Engineer: The target is FAD assembly factor SdhE from Ketobacter alkanivorans: MSNQNLSQEEHVRRLRWQCRRGIKEVEVLLLPFFEERYPELSADDKLLFEKLLDQHDVEMFEWFTHRSRPEQPDLAHIVAMVLNRVGT

The starting minibinder is: HSEEEEEERARRNRRIDLQILRAAKEYFRKEIIEELEEEYGEGGVDEEEVRRRLREELIELAQHFGIMTIYVTEEQADEGVERILNQ

Predicted complex (target, then binder):
Amino acid sequence: MSNQNLSQEEHVRRLRWQCRRGIKEVEVLLLPFFEERYPELSADDKLLFEKLLDQHDVEMFEWFTHRSRPEQPDLAHIVAMVLNRVGT
Amino acid sequence: HSEEEEEERARRNRRIDLQILRAAKEYFRKEIIEELEEEYGEGGVDEEEVRRRLREELIELAQHFGIMTIYVTEEQADEGVERILNQ
Repeated sequence: MSNQNLSQEEHVRRLRWQCRRGIKEVEVLLLPFFEERYPELSADDKLLFEKLLDQHDVEMFEWFTHRSRPEQPDLAHIVAMVLNRVGT
Repeated sequence: HSEEEEEERARRNRRIDLQILRAAKEYFRKEIIEELEEEYGEGGVDEEEVRRRLREELIELAQHFGIMTIYVTEEQADEGVERILNQ
């Protein structure tokens, strides 16, 4: 849970805002994944997605396009899940 | 001996970039429809206008990729985007 005092609706609204990014290639992967897959993720994977949203746009662009790889295994896991929605 | 690895990586990257472009089609289409409804009301969504705006967005994105992965020229980008629009 990100904050004990936040309502579930406020939490979802905040995460949706965080999916809006300055790099369109990143945004078009994050926002549809959030809408389509995030609700069905395990609690642990939901926390990993939230951690992913805290990363910088340029790093995510490089990860999603395989120009680099996340050093942290948990970030590598959630990046792979996001890419899985659109194929390999 | 690393030439084969570079070619395989390039093919994988082109496949991934193409998949991102397909995801962008879905994303922009939704955004464009919402924009048209906001501008012209519920009856203002014209599929030809949606397609025209979607093409503009996808070409702009494909040109961003074109030097790096899928398309060498703007003409090739136009052809690739047209193919995706018809899917």

All structures and outcomes here are computed predictions, not measurements.

The first round gives the binder isoleucine in place of Ala23 and tryptophan in place of Met68. What happens?

Analyst: Ala23 grazes target Val28, Leu29, Arg85 and Val86, while Met68 rests against target Arg67. The variant ranks worse than the start, which remains the reference. No reliable pose emerges, so crowding by the larger side chains is only a guess.

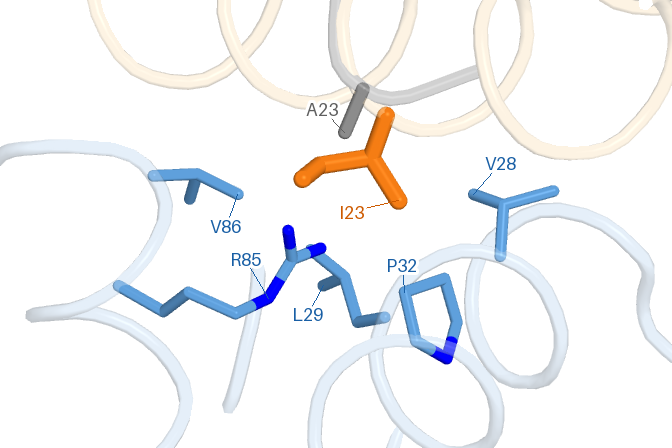
Isoleucine in place of Ala23, overlaid on the reference pose near target Val28 and Leu29, with the old side chain gray, the new orange and target residues blue. Only one of the repeated predictions is pictured each time, with dashes for its possible hydrogen bonds; some don't hold up in repeat predictions, and the text doesn't count them.

Engineer: What about arginine in place of Gln19 and glycine in place of Ala24?

Analyst: In helix 1, Gln19 touches target Gly87 and Ala24 touches target Val28. The pair ranks far better and becomes the reference. Arg19 hydrogen-bonds to target His66 and lies against Gly87 and Thr88. The pose shifts, bringing binder Ala23 onto target Val28 and Leu29. Arginine's reach and glycine's small size may both contribute.

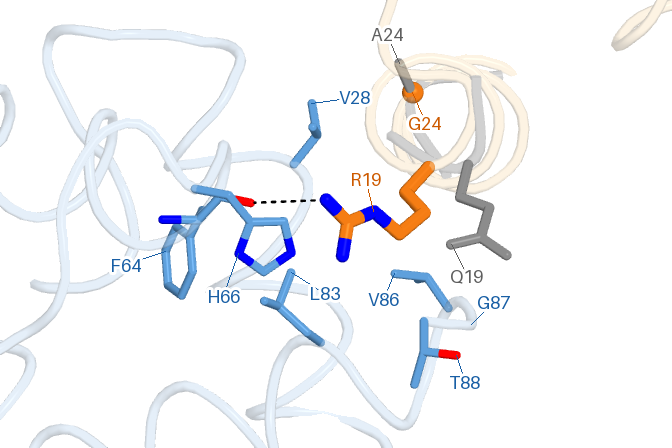
Arginine in place of Gln19 and glycine in place of Ala24, with target Val28, His66 and Gly87.

Engineer: And histidine in place of Tyr27, with proline in place of Glu56?

Analyst: Tyr27 hydrogen-bonds to target Arg20 and Glu27 and covers Val28, Leu31 and Pro32. Glu56 has no lasting contact. The change is predicted to be strongly deleterious. The pose becomes uncertain, plausibly because proline disrupts helix 2.

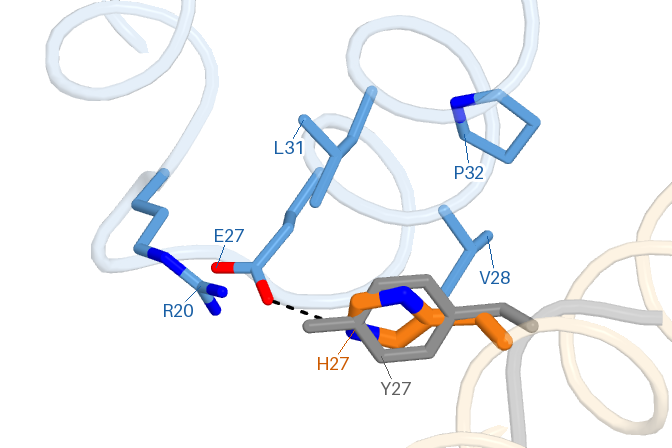
Histidine in place of Tyr27, with target Arg20, Glu27 and Val28.

Engineer: Suppose histidine in place of Tyr27 comes with methionine in place of Asp17?

Analyst: Tyr27 starts with those same contacts, and Asp17 skims target Phe64 and Thr65. This variant outperforms the reference in silico and replaces it. His27 keeps the bond to target Glu27 and the packing against Val28 and Leu31. Met17 finds no steady partner, but binder Ile16 gains target Thr65 and His66. Histidine's success here suggests proline caused the previous loss.

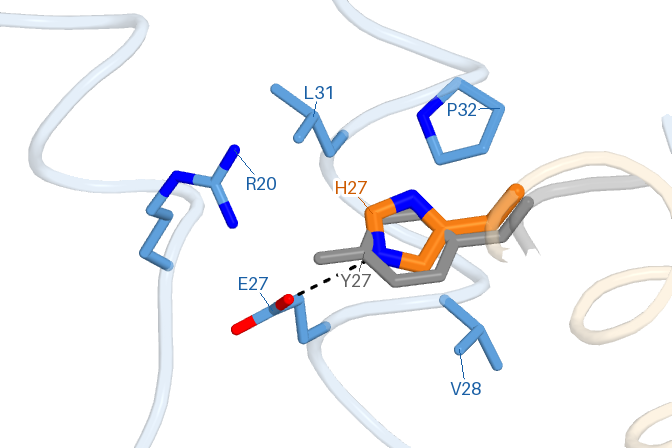
Histidine in place of Tyr27, with target Glu27, Val28 and Leu31.

Engineer: How about tyrosine in place of Arg22, asparagine in place of Ala23, tyrosine in place of Phe28 and proline in place of Lys30?

Analyst: Ala23 and Phe28 both meet target Val28, and Ala23 also meets Val86. Arg22 brushes target Val86 and Thr88, and Lys30 brushes target Glu35. The set ranks far worse, without a dependable pose. Proline may break helix 1, and polar asparagine may suit the valines poorly.

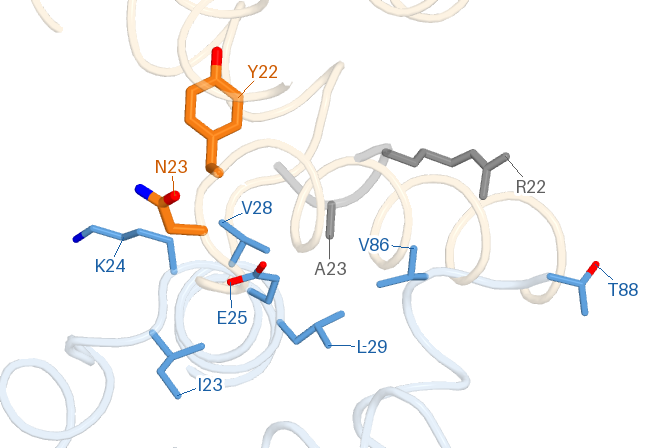
Asparagine in place of Ala23 and tyrosine in place of Arg22, overlaid on the reference pose near target Val28 and Val86.

Engineer: Next is leucine in place of Arg12, valine in place of Ile33, leucine in place of Ile59 and glutamate in place of Gln87. Any effect?

Analyst: None of the four consistently touches the target. The round is predicted to be neutral, so the reference stands. The replacements make no lasting contacts either, which probably explains it.

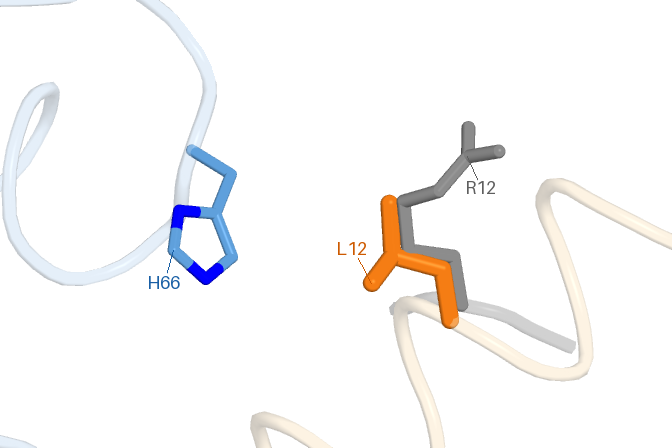
Leucine in place of Arg12, with target His66.

Engineer: What of valine in place of both Glu31 and Leu61?

Analyst: Glu31 forms a salt bridge with target Arg20, though near the like-charged Glu27. Leu61, in helix 2, lies across target Lys24, Glu25 and Val28. The mutations are predicted to impair binding. Val31 loses the bridge and the shorter Val61 reaches only Glu25, and either loss could matter.

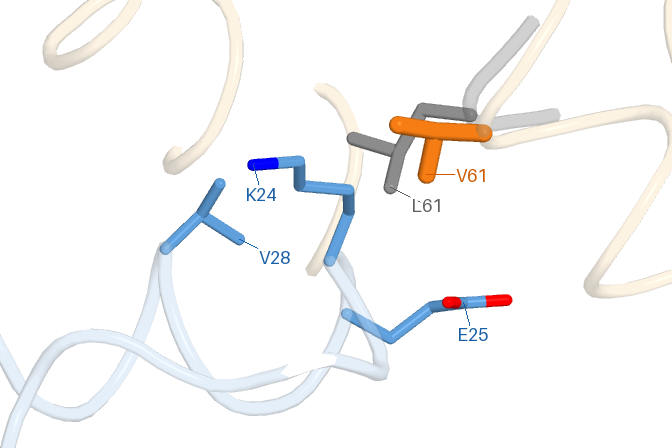
Valine in place of Leu61, with target Lys24, Glu25 and Val28.

Engineer: And glutamine in place of Arg19, with aspartate in place of Glu26?

Analyst: Arg19 touches target Val86 and bonds to the Gly87 backbone. Glu26 pairs with target Arg85, close to Glu36. The variant underperforms in silico. Gln19 preserves both contacts, but Asp26 loses its salt bridge and binder Ala23 leaves target Val86. The shorter acid may lack the reach.

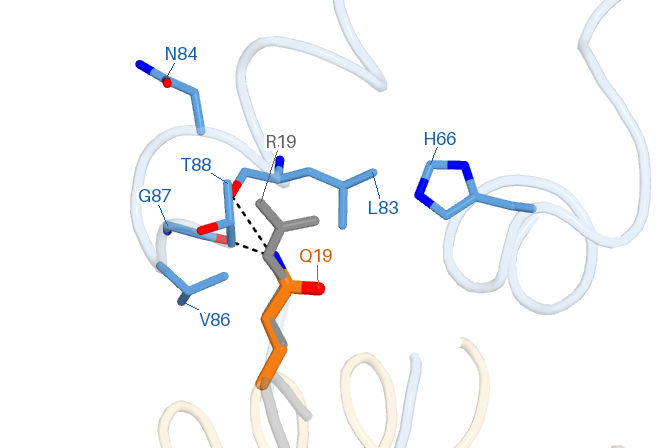
Glutamine in place of Arg19, with target Val86 and Gly87.

Engineer: This round has alanine in place of Gly24, tyrosine in place of His27, phenylalanine in place of Leu61 and leucine in place of Met68. How does it fare?

Analyst: Gly24 grazes target Val28, His27 and Leu61 hold their patches around it, and Met68 now rests on target Phe61. The combination ranks worse. Ala24 packs against target Val28, Tyr27 adds Lys24 and Pro32, binder Phe61 keeps leucine's partners, and Leu68 moves to target Glu25. However, binder Glu31 loses its salt bridge, His64 its bond to target Glu25, and Phe28 its contact with target Val28. Added bulk may displace these interactions.

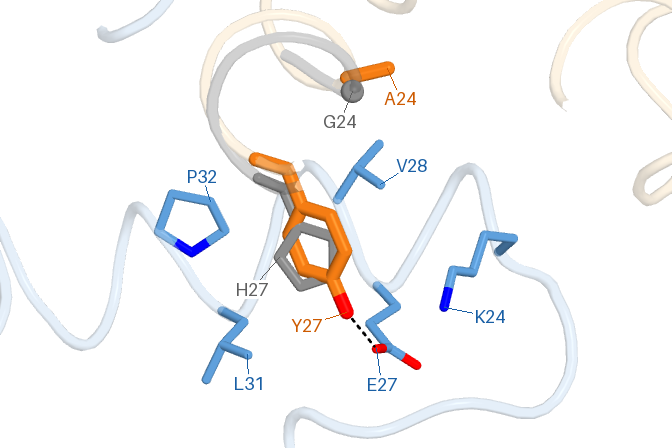
Tyrosine in place of His27 and alanine in place of Gly24, with target Lys24, Glu27 and Val28.

Engineer: What about aspartate in place of Asn13, plus glutamate in place of Gly44, Arg83 and Gln87?

Analyst: Only Asn13 reaches the target, lightly, at Arg67. The set is predicted to be beneficial and becomes the reference. Asp13 forms a salt bridge with Arg67, and binder Arg19 settles against target Gly87 and Thr88. The bridge is the likeliest reason, although the glutamates, which make no steady contact, could act through overall charge.

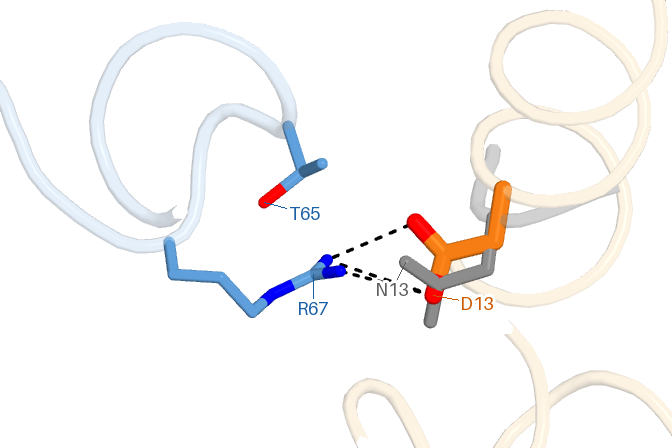
Aspartate in place of Asn13, with target Thr65 and Arg67.

Engineer: And aspartate in place of Ile16, methionine in place of Ile20, tyrosine in place of Glu26 and valine in place of Leu61?

Analyst: Ile16 sits on target Thr65 and His66, Ile20 on Glu25, and Glu26 against Pro32 and Arg85. Leu61 spans target Lys24, Glu25 and Val28. This ranks far worse. Asp16 bonds to target His66, Tyr26 bonds to target Glu36, and Met20 packs more widely. Yet the Arg85 bridge disappears, Val61 keeps only Glu25, and binder Arg19 releases the target's tail. The new bonds apparently cannot cover those losses.

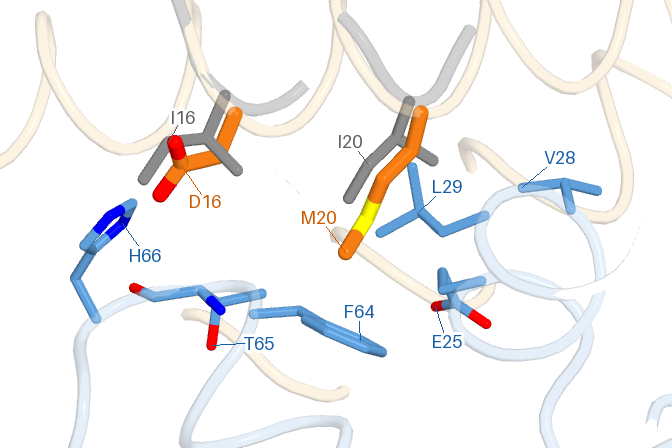
Methionine in place of Ile20 and aspartate in place of Ile16, with target Glu25, Thr65 and His66.

Engineer: What follows from valine in place of Ile16, leucine in place of both Gly24 and Met68, and isoleucine in place of Lys30?

Analyst: Ile16 contacts target Thr65 and His66, and Met68 contacts Phe61. Gly24 and Lys30 only skim target Val28 and Glu35, respectively. The mutations are predicted to impair binding severely. No trustworthy pose shows why, though leucine may be too large at position 24.

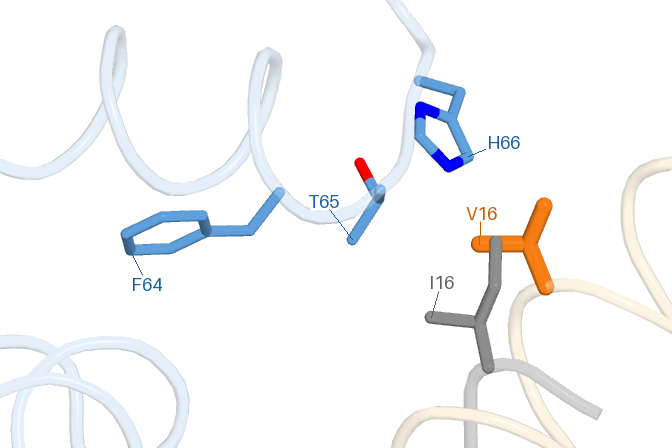
Valine in place of Ile16, with target Phe64, Thr65 and His66.

Engineer: How about methionine in place of Phe28 and leucine in place of Phe65?

Analyst: Phe28 leans on target Val28. Phe65 lies against target Glu25 and Thr65, and its backbone bonds to Glu25. The pair underperforms badly in silico. Met28 moves to target Lys24, while Leu65 keeps Glu25 but trades target Thr65 for Phe61. One or both aromatic rings probably fit this surface better.

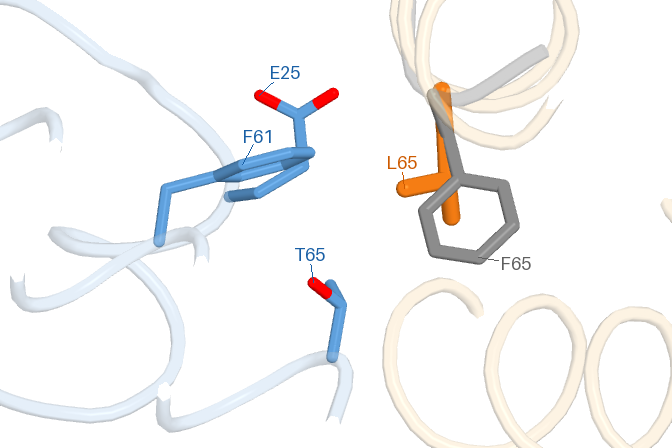
Leucine in place of Phe65, with target Glu25, Phe61 and Thr65.

Engineer: And aspartate in place of Arg12, with alanine in place of Leu61?

Analyst: Arg12 now touches target His66, and Leu61 still covers target Lys24, Glu25 and Val28. The result is predicted to be strongly deleterious. Asp12 loses contact and Ala61 hardly reaches Glu25. Lost packing at position 61 would fit both valine variants too, though it is never isolated.

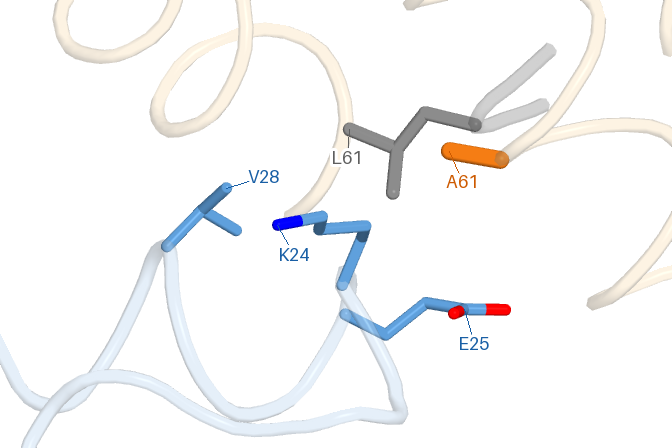
Alanine in place of Leu61, with target Lys24, Glu25 and Val28.

Engineer: What about tyrosine in place of His27, arginine in place of His64 and serine in place of Thr69?

Analyst: His27 bonds to target Glu27, His64 bonds to target Glu25, and Thr69 rests on target Arg67. The variant ranks far worse. Tyr27 adds a bond to target Arg20 and Arg64 forms a salt bridge with Glu25, but Ser69 scarcely reaches Arg67 and binder Phe65 loses its backbone bond. Arginine may disturb the fit around Glu25 despite its complementary charge.

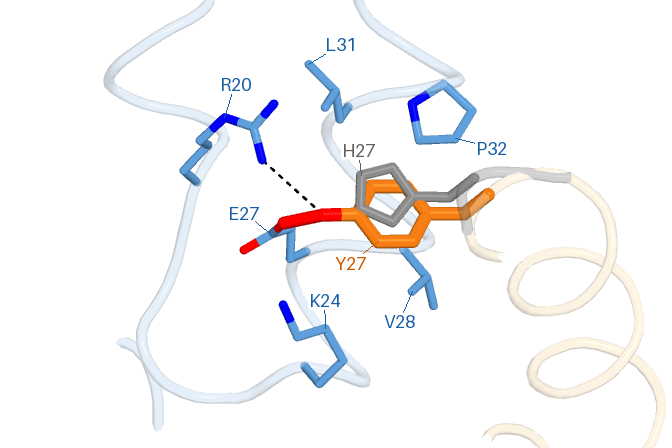
Tyrosine in place of His27, with target Arg20, Glu27 and Leu31.

Engineer: And alanine in place of Glu8, Glu38 and Gly66?

Analyst: All three sit in helices without steady target contact. The mutations are predicted to improve binding, giving a new reference. The alanines also stay off the target, while binder Thr69 gains target Phe61 and Arg19 loses target Val86. Contacts explain little here, but alanine may stabilize the helices, particularly where it replaces glycine.

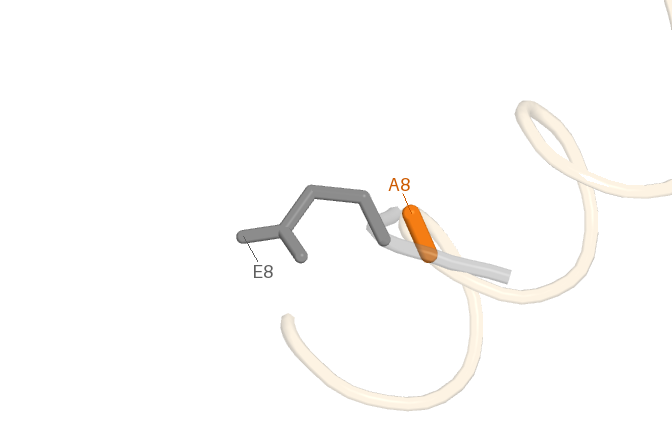
Alanine in place of Glu8, with no target residue near enough to draw.

Engineer: How do aspartate in place of Gly24, glutamine in place of His64 and arginine in place of Met68 fare?

Analyst: Gly24 lies beside target Val28, His64 bonds to target Glu25, and Met68 meets target Phe61. The set ranks far worse and yields no reliable pose. Placing charges against hydrophobic residues is a plausible cause.

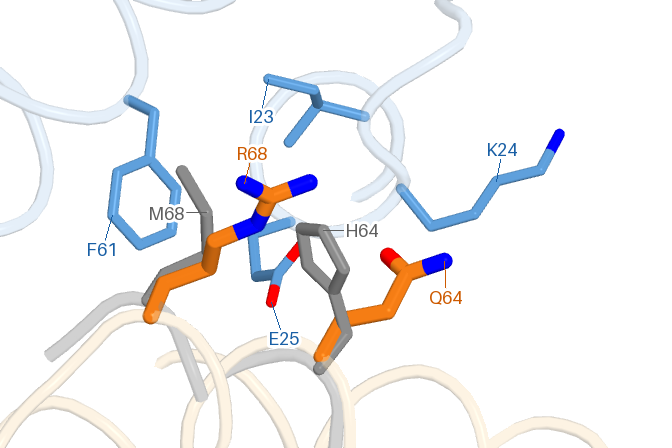
Arginine in place of Met68 and glutamine in place of His64, overlaid on the reference pose near target Glu25 and Phe61.

Engineer: And phenylalanine in place of Asp13, glycine in place of Glu44, glutamate in place of Ile59 and leucine in place of Gln63?

Analyst: Only Asp13 engages the target, through its bridge to Arg67. The variant underperforms in silico. Phe13 packs against Arg67 but cannot pair with its charge, which likely accounts for the decline.

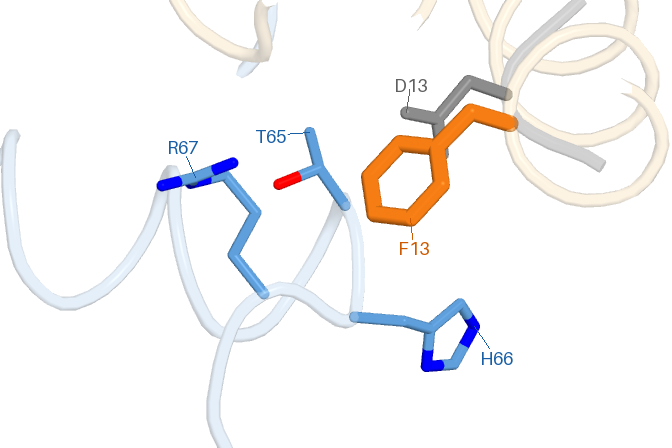
Phenylalanine in place of Asp13, with target Thr65, His66 and Arg67.

Engineer: Which design is best overall?

Analyst: The reference with the three added alanines, which ranks far better than the start and has a confidently predicted interface. It carries Ala8, Asp13, Met17, Arg19, Gly24, His27, Ala38, Glu44, Ala66, Glu83 and Glu87.

Its sequence is: HSEEEEEARARRDRRIMLRILRAGKEHFRKEIIEELEAEYGEGEVDEEEVRRRLREELIELAQHFAIMTIYVTEEQADEGVEEILNE

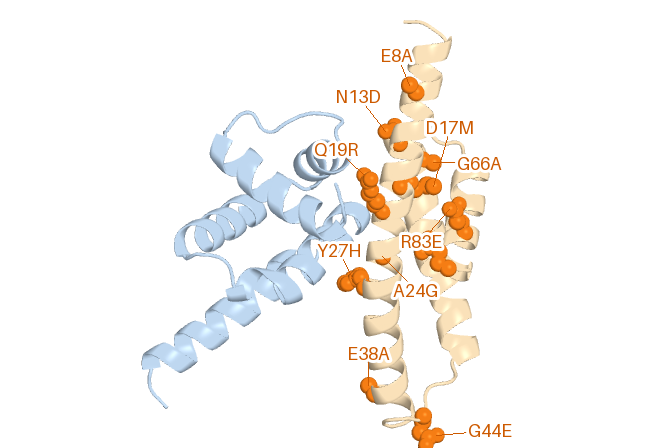
The final complex, with the target pale blue, the binder pale orange and side chains that differ from the start as orange spheres.

Engineer: What does this target want from a binder?

Analyst: The mutations come in groups, so individual preferences are inferred. On helix 1, the predictions favor acids at 13 and 31 to pair with target Arg67 and Arg20, arginine at 19 for the target's tail, and histidine at 27 for target Glu27. Binder Ile16 and Ile20 supply packing, while Phe28 and small residues at 23 and 24 fit around target Val28.

On helix 2, they favor Leu61, His64 and Phe65 around target Glu25, with Met68 and Thr69 against target Phe61. They disfavor prolines within helices, bulky or polar side chains at 23 and 24, shorter ones at 61, and removing both rings at 28 and 65. New contacts that come at the expense of established ones tend to rank worse.